Editing a minibinder against a bacterial phosphohydrolase

The target is a bacterial phosphohydrolase, or possibly one domain of it. The site is a mostly helical surface near the start of its chain, with a few loop residues alongside.

Target sequence: MTLFLTALKFAAVKHCNQRRKDRKATPYINHPIEVADILWQIGGVRDMVTIVGALLHDTLEDTDTTPAEIHNRFGAEVLALVQEVTDDKSLPKRERKRLQIEHAPHNSARAKQVKLGDKISNVHDLIHSPPHDWSWKRRQEYLDWAEQVVAGLRGANPALEAHYDALSAETKEALAAKSE

The starting binder has 66 residues in three helices: SIEELQEIIDVFDQMAPFIDKDNFDKAVRLVQEIYEESGGSSEETLDGQARFLASILYDRYNRRRQ

Co-folded model of the target and the binder:
């Protein structure tokens, strides 16, 4: 309990001025909570390192959070997980996306599950809360890319994978209908 | 314990301005289920405390929105 509450508070503070890019500019903290909820409710994930990693997964990437802060508050296992799922923002976006595909099969089981939850959340949002400036084509490209990343994550959590597959199929149909 | 309950209340108060209702509901549910599965008190005591905690968190959240 204490580790979970500490992570929830940390993420809320770190993301407090961050907004999502949807039309309503919803609070960014909604995303880490949603990913943690997906892992718990759908994935049956009970490993607290993995759940905390989901809450913190964007803190190194999107905030002024340092690895030392995460290590000191959450320990080495949480830091290793968050680092494993953090892109190198010094690289161009296209290269960061390619590297996610390349790294996915080599990720730890904890990282694969966090990434599956992240992709489920993001694919869901392509229809229900899309970025305000994304064309239908860009959303379709995201779904195609996400499928390539998820291909490397398979084997880690059958329940998350089954949910992703159903969601991806529904999203693909919806995007095809609207692009016409 | 009272200390755990106060810690939970404080965390939710701090994040309330930064979270929408739907994700607040998810966070409340997660806290309740983690508390129940961690095997603290008896299941009957935990269930009663979880419902009381939820009522407190929602009351405080709703007051902030007014």

All structures and binding outcomes here are computed, not measured. Each variant is built on the current lead, the best design so far, and compared with it.

Should Glu33 to Gln with Ala54 to Gly bind worse than the starting design? Glu33, in binder helix 2, rests on target Trp40 and hydrogen bonds to it and Gln41, while Ala54 in helix 3 has no steady contact. No, it is predicted to bind better, and becomes the current lead. Gln33 keeps those contacts, and binder Lys26 gains a salt bridge to target Glu34. Removing a negative charge near target Asp37 may help, though neither edit is tested alone.

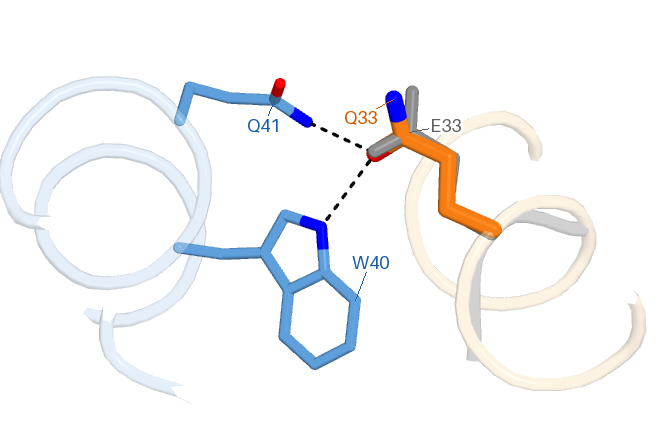
Glu33 to Gln beside target Trp40 and Gln41, with the old side chain gray, the new one orange and the target blue. Each close-up shows one of several predicted models, with close polar atoms joined by dashes; a bond that most other predictions lack is treated as absent in the text.

Is the effect of Val11 to Thr with Glu37 to Leu positive, negative or null? Val11 in helix 1 touches target Lys9, and Glu37 in helix 2 lies against target Trp40 and forms a salt bridge with Arg46. The predicted effect is about null, so the lead stays. Thr11 touches target Leu5 and Lys9, and Leu37 keeps only Trp40, suggesting that the salt bridge is dispensable.

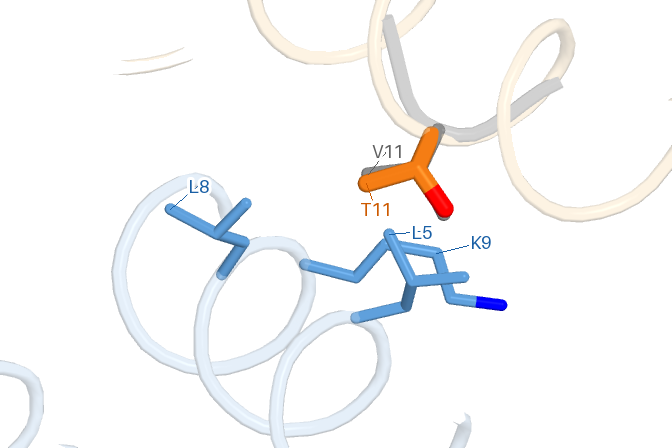
Val11 to Thr beside target Leu5, Leu8 and Lys9.

Should we worry about Glu7 to Phe with Val11 to Trp? These helix 1 residues touch target Leu5 and Lys9, respectively. Yes, binding is predicted to worsen, and the edits are dropped. The variant has no reliable placement on the target. Two large rings may crowd the facing helices, but there are no contacts to confirm that.

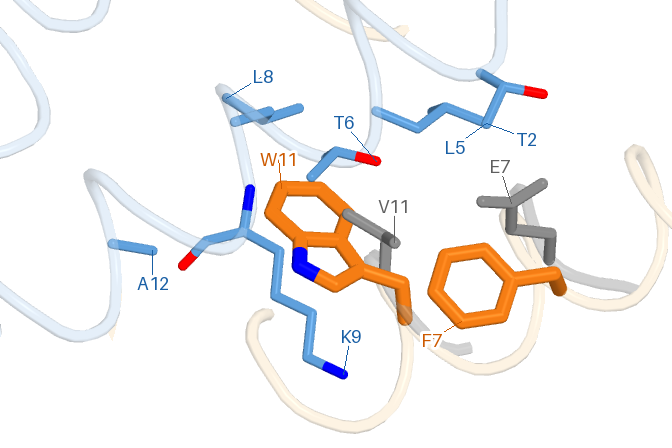
Glu7 to Phe and Val11 to Trp, laid onto the earlier pose near target Leu5, Leu8 and Lys9.

What does Glu37 to Lys do to affinity? It reverses the charge of the residue that meets target Trp40 and Arg46. There is no discernible predicted effect, and the lead stands. Lys37 only grazes both, and binder Val31 loses target Met1. Tolerating a positive charge here suggests that the pairing with Arg46 contributes little.

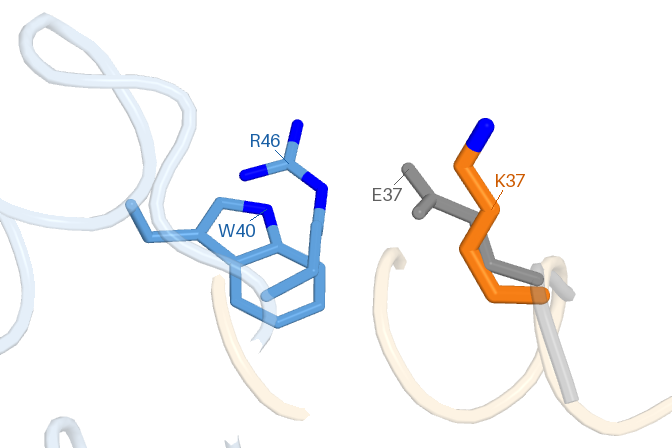
Glu37 to Lys beside target Trp40 and Arg46.

Should Leu30 to Ser bind worse than the current lead? Leu30, midway along helix 2, nestles against target Phe4, Asp37 and Trp40. Yes, it is predicted to bind far worse, so leucine stays. No dependable bound structure emerges. A small polar serine probably cannot fill the space between those aromatic rings, which points to Leu30 as a hydrophobic anchor.

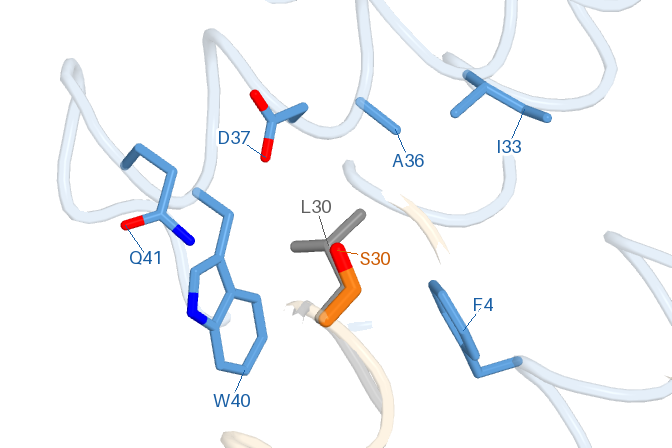
Leu30 to Ser among target Phe4, Ile33, Ala36, Asp37 and Trp40.

Is Asn23 to Gly a gain, a loss or neither? Asn23 sits early in helix 2, against target Asn30. It is a large predicted gain, and the variant becomes the current lead. Gly23 hardly meets target Asn30 and Ile33, but binder Asp20 now reaches target Pro27, and binder Ile8 reaches Met1. Binder Lys26 trades its salt bridge with target Glu34 for simple packing. Removing the side chain may let the neighboring loop settle more comfortably.

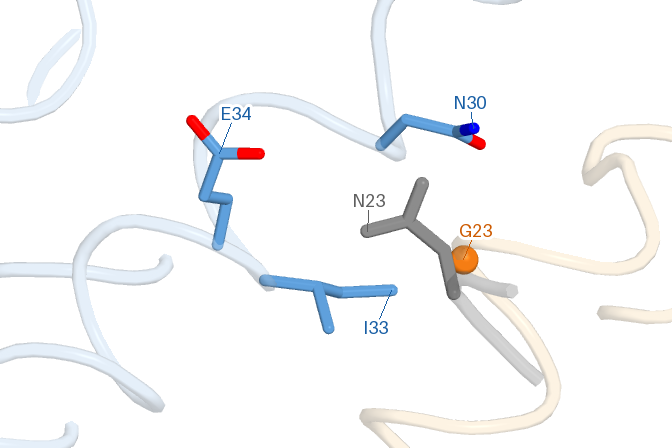
Asn23 to Gly beside target Asn30, Ile33 and Glu34.

Is there reason to fear Ile19 to Phe with Ala27 to Phe? Ile19, in the binder's loop, touches target Ile29 and Ile33, and Ala27 in helix 2 also meets Ile33. Yes, predicted binding is far worse, and neither edit is kept. Phe19 loses Ile29, Phe27 touches target Leu8 instead of Ile33, and binder Phe12 loses Leu8. The rings probably overfill a snug patch, though either could be responsible.

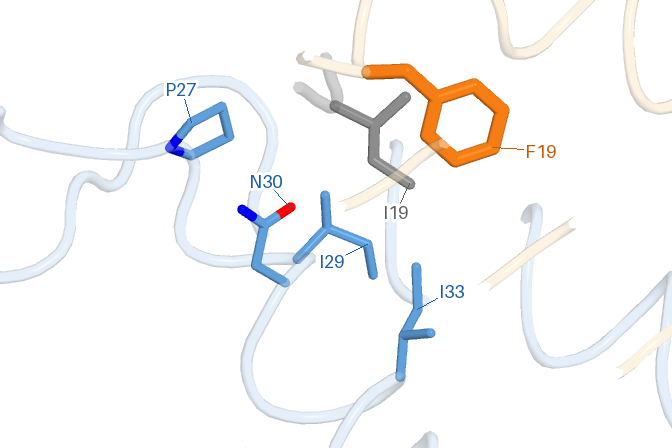
Ile19 to Phe beside target Pro27, Ile29, Asn30 and Ile33.

How does affinity respond to Phe18 to Ile with Ala27 to Val? Phe18 ends helix 1 against target Cys16, and Ala27 faces target Ile33. Predicted affinity decreases, so the lead is unchanged. Ile18 adds target Ala12 and Val27 adds Leu8, but binder Phe12 again loses Leu8, and binder Leu30 loses target Ala36. Even modest bulk at 27 may displace neighbors, although losing the ring at 18 could also matter.

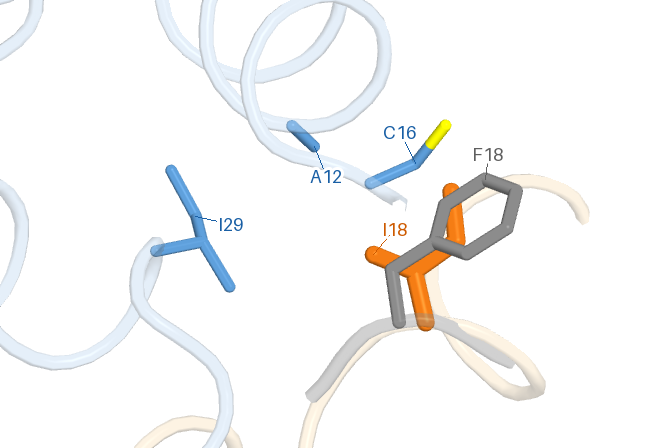
Phe18 to Ile beside target Ala12, Cys16 and Ile29.

Should Met15 to Leu with Glu37 to Gln bind worse? Met15 in helix 1 covers target Leu8 and Ala12, while Glu37 meets target Trp40 and Arg46. No, it is expected to bind about the same, and the lead holds. Leu15 keeps only Leu8 and Gln37 only Trp40, while binder Asp20 gains a backbone hydrogen bond with target Asn30. Leucine seems an adequate hydrophobic substitute.

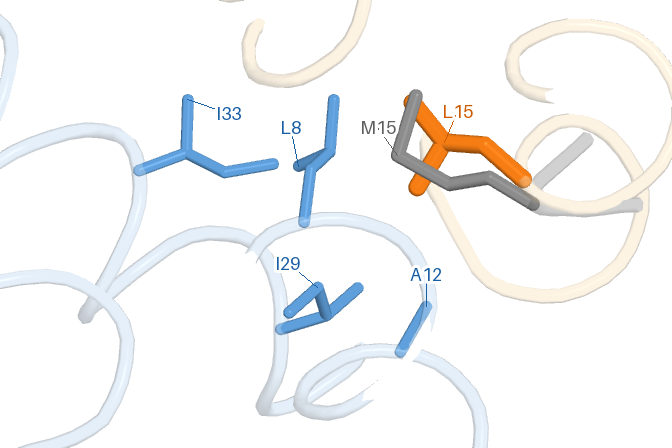
Met15 to Leu among target Leu8, Ala12, Ile29 and Ile33.

Does Glu7 to Asn with Asp20 to His help, hurt or do nothing? Glu7 lies on target Leu5, and Asp20 in the loop touches target Pro27 and hydrogen bonds to Asn30. It is predicted to hurt, and is set aside. The shorter Asn7 scarcely reaches Leu5, and binder Ile8 loses target Met1. His20 keeps Pro27 and bonds to Asn30 through backbone. Looser helix 1 packing or the altered hydrogen bond could explain the drop.

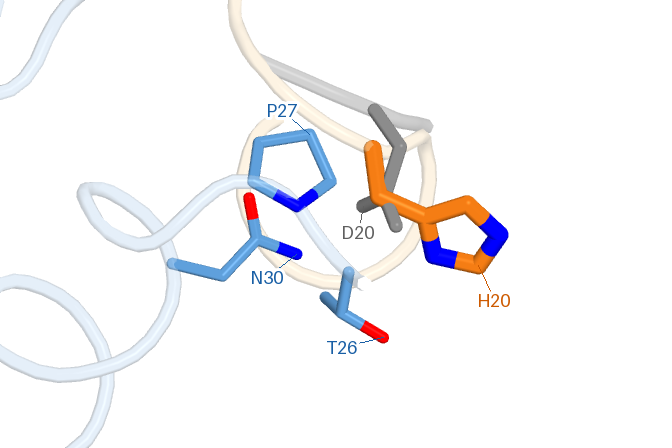
Asp20 to His beside target Thr26, Pro27 and Asn30.

Might Ile19 to His with Glu37 to Ala wreck binding? Ile19 lies across target Ile29 and Ile33, and Glu37 meets target Trp40 and Arg46. Yes, binding is predicted to be far worse, so the lead stays. His19 leaves both isoleucines for target Pro27, Ala37 keeps only Trp40, and helix 1 loses contacts with target Leu5, Ala12 and Cys16. Since position 37 has tolerated other edits, a polar ring on the hydrophobic patch is the likelier cause.

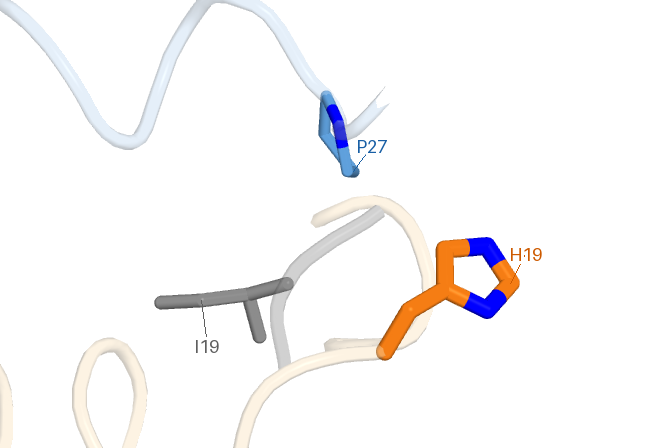
Ile19 to His beside target Pro27, with the old binder laid onto the new pose.

What happens to affinity with Glu4 to Leu and Met15 to Ile? In helix 1, Glu4 touches target Met1, and Met15 covers target Leu8 and Ala12. Predicted affinity increases, making this the current lead. Both new residues keep those partners. Binder Glu7 gains a hydrogen bond to target Thr2 and binder Phe18 reaches Ala12, while some contacts with target Met1 and Lys9 disappear. Leucine may suit the greasy methionine better, and isoleucine may fit more snugly, but their shares cannot be separated.

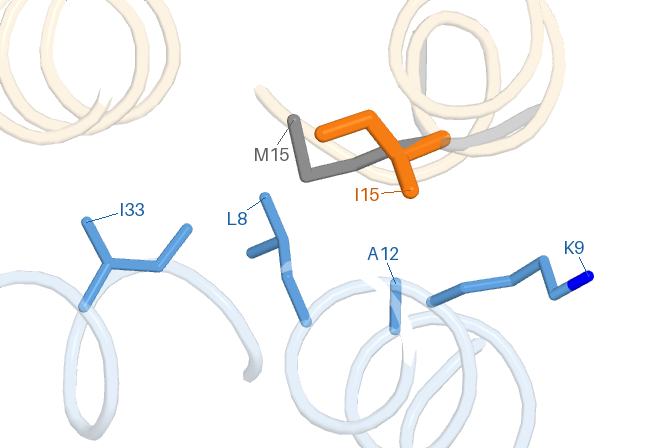
Met15 to Ile among target Leu8, Lys9, Ala12 and Ile33.

Should Val11 to Thr with Glu37 to Leu bind worse on this new lead? Val11 now touches target Leu5, and Glu37 still meets target Trp40 and Arg46. No, the prediction is about the same, and the edits are not kept. Thr11 adds target Lys9, and Leu37 gives up Arg46. Threonine's resemblance to valine in shape probably preserves the fit.

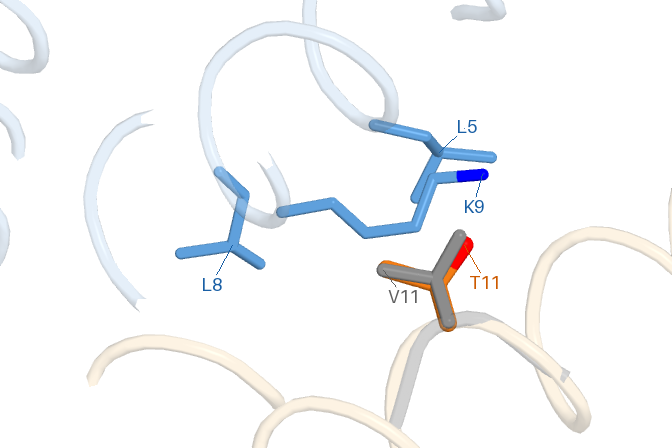
Val11 to Thr beside target Leu5, Leu8 and Lys9.

Is Val11 to Thr with Gln14 to Ala positive, negative or null? Val11 touches target Leu5, and Gln14, a turn further along, rests on target Lys9. The computed effect is about null, leaving the lead in place. Both contacts survive, so glutamine's length and amide appear unnecessary.

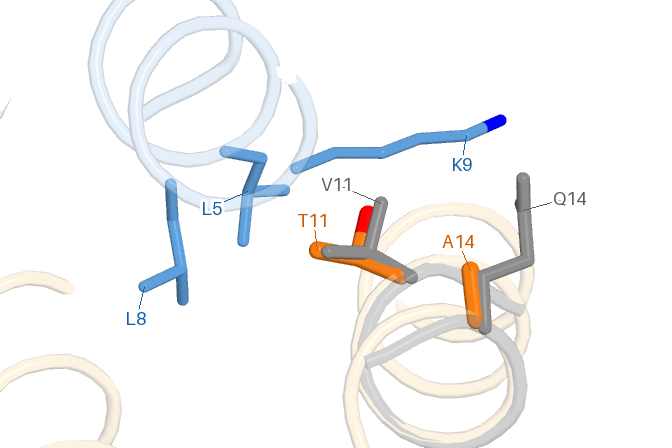
Val11 to Thr and Gln14 to Ala beside target Leu5, Leu8 and Lys9.

Is Ser38 to Glu with Tyr61 to Phe a cause for concern? Neither Ser38 in helix 2 nor Tyr61 in helix 3 steadily touches the target. No, predicted binding is largely unchanged, and the lead stays. Glu38 rests on target Met1 and hydrogen bonds to its backbone, while Phe61 has no steady contact. A bond at the exposed chain end may be worth little in competition with water.

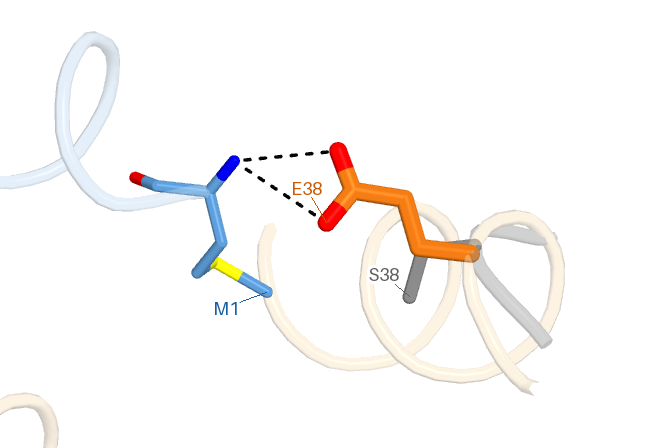
Ser38 to Glu beside target Met1.

How do Ala27 to Gln and Arg29 to Val affect affinity? In helix 2, Ala27 meets target Ile33, while Arg29 forms a salt bridge with target Asp37 and touches Gln41. Predicted affinity falls sharply, and both are discarded. Val29 loses the bridge and just brushes Gln41. Gln27 extends to target Leu8, while binder Phe12 loses Leu8 and binder Ile19 loses Ile33. Crowding and the lost charge pair are both plausible causes.

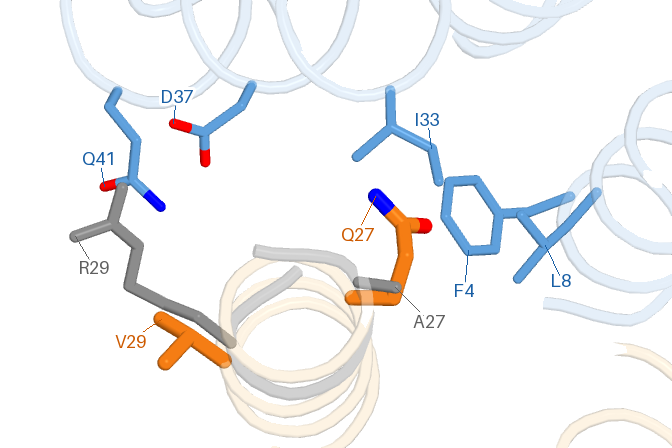
Ala27 to Gln and Arg29 to Val near target Phe4, Leu8, Ile33, Asp37 and Gln41.

The best design carries Glu4 to Leu, Met15 to Ile, Asn23 to Gly, Glu33 to Gln and Ala54 to Gly. It has a confidently modelled interface and is predicted to bind far better than the start.

Its sequence is: SIELLQEIIDVFDQIAPFIDKDGFDKAVRLVQQIYEESGGSSEETLDGQARFLGSILYDRYNRRRQ

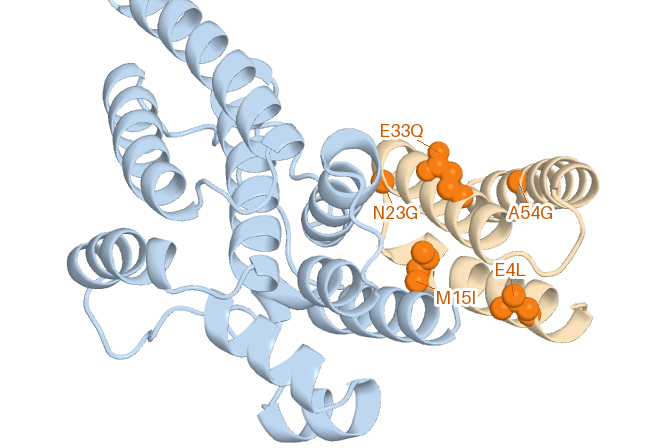
The final complex, with the target pale blue, the binder pale orange and the changed side chains as orange spheres.

The predictions favor a close hydrophobic fit, with binder Leu30 against target Phe4 and Trp40 and binder Ile19 across target Ile29 and Ile33. Binder Val31 and Ile34 also cover target Met1 and Phe4, though they go untested. In helix 1, the favored design has nonpolar side chains at 4, 12, 15 and 18, lining the target from Met1 to Cys16. Glycine at binder position 23 is the clearest predicted gain, and alanine looks safest at 27, although larger residues there appear only in paired edits.

Around that core, the predictions favor keeping binder Glu7, Asp20, Arg29 and Gln33, which pair with target Thr2, Asn30, Asp37 and Gln41, respectively, again on evidence from paired edits. Binder positions 14, 37 and 38 look forgiving, and 11 accepts valine or threonine. The things to avoid are a small polar residue at 30, rings at 19, added bulk at 27, and large aromatics at 7 and 11 together.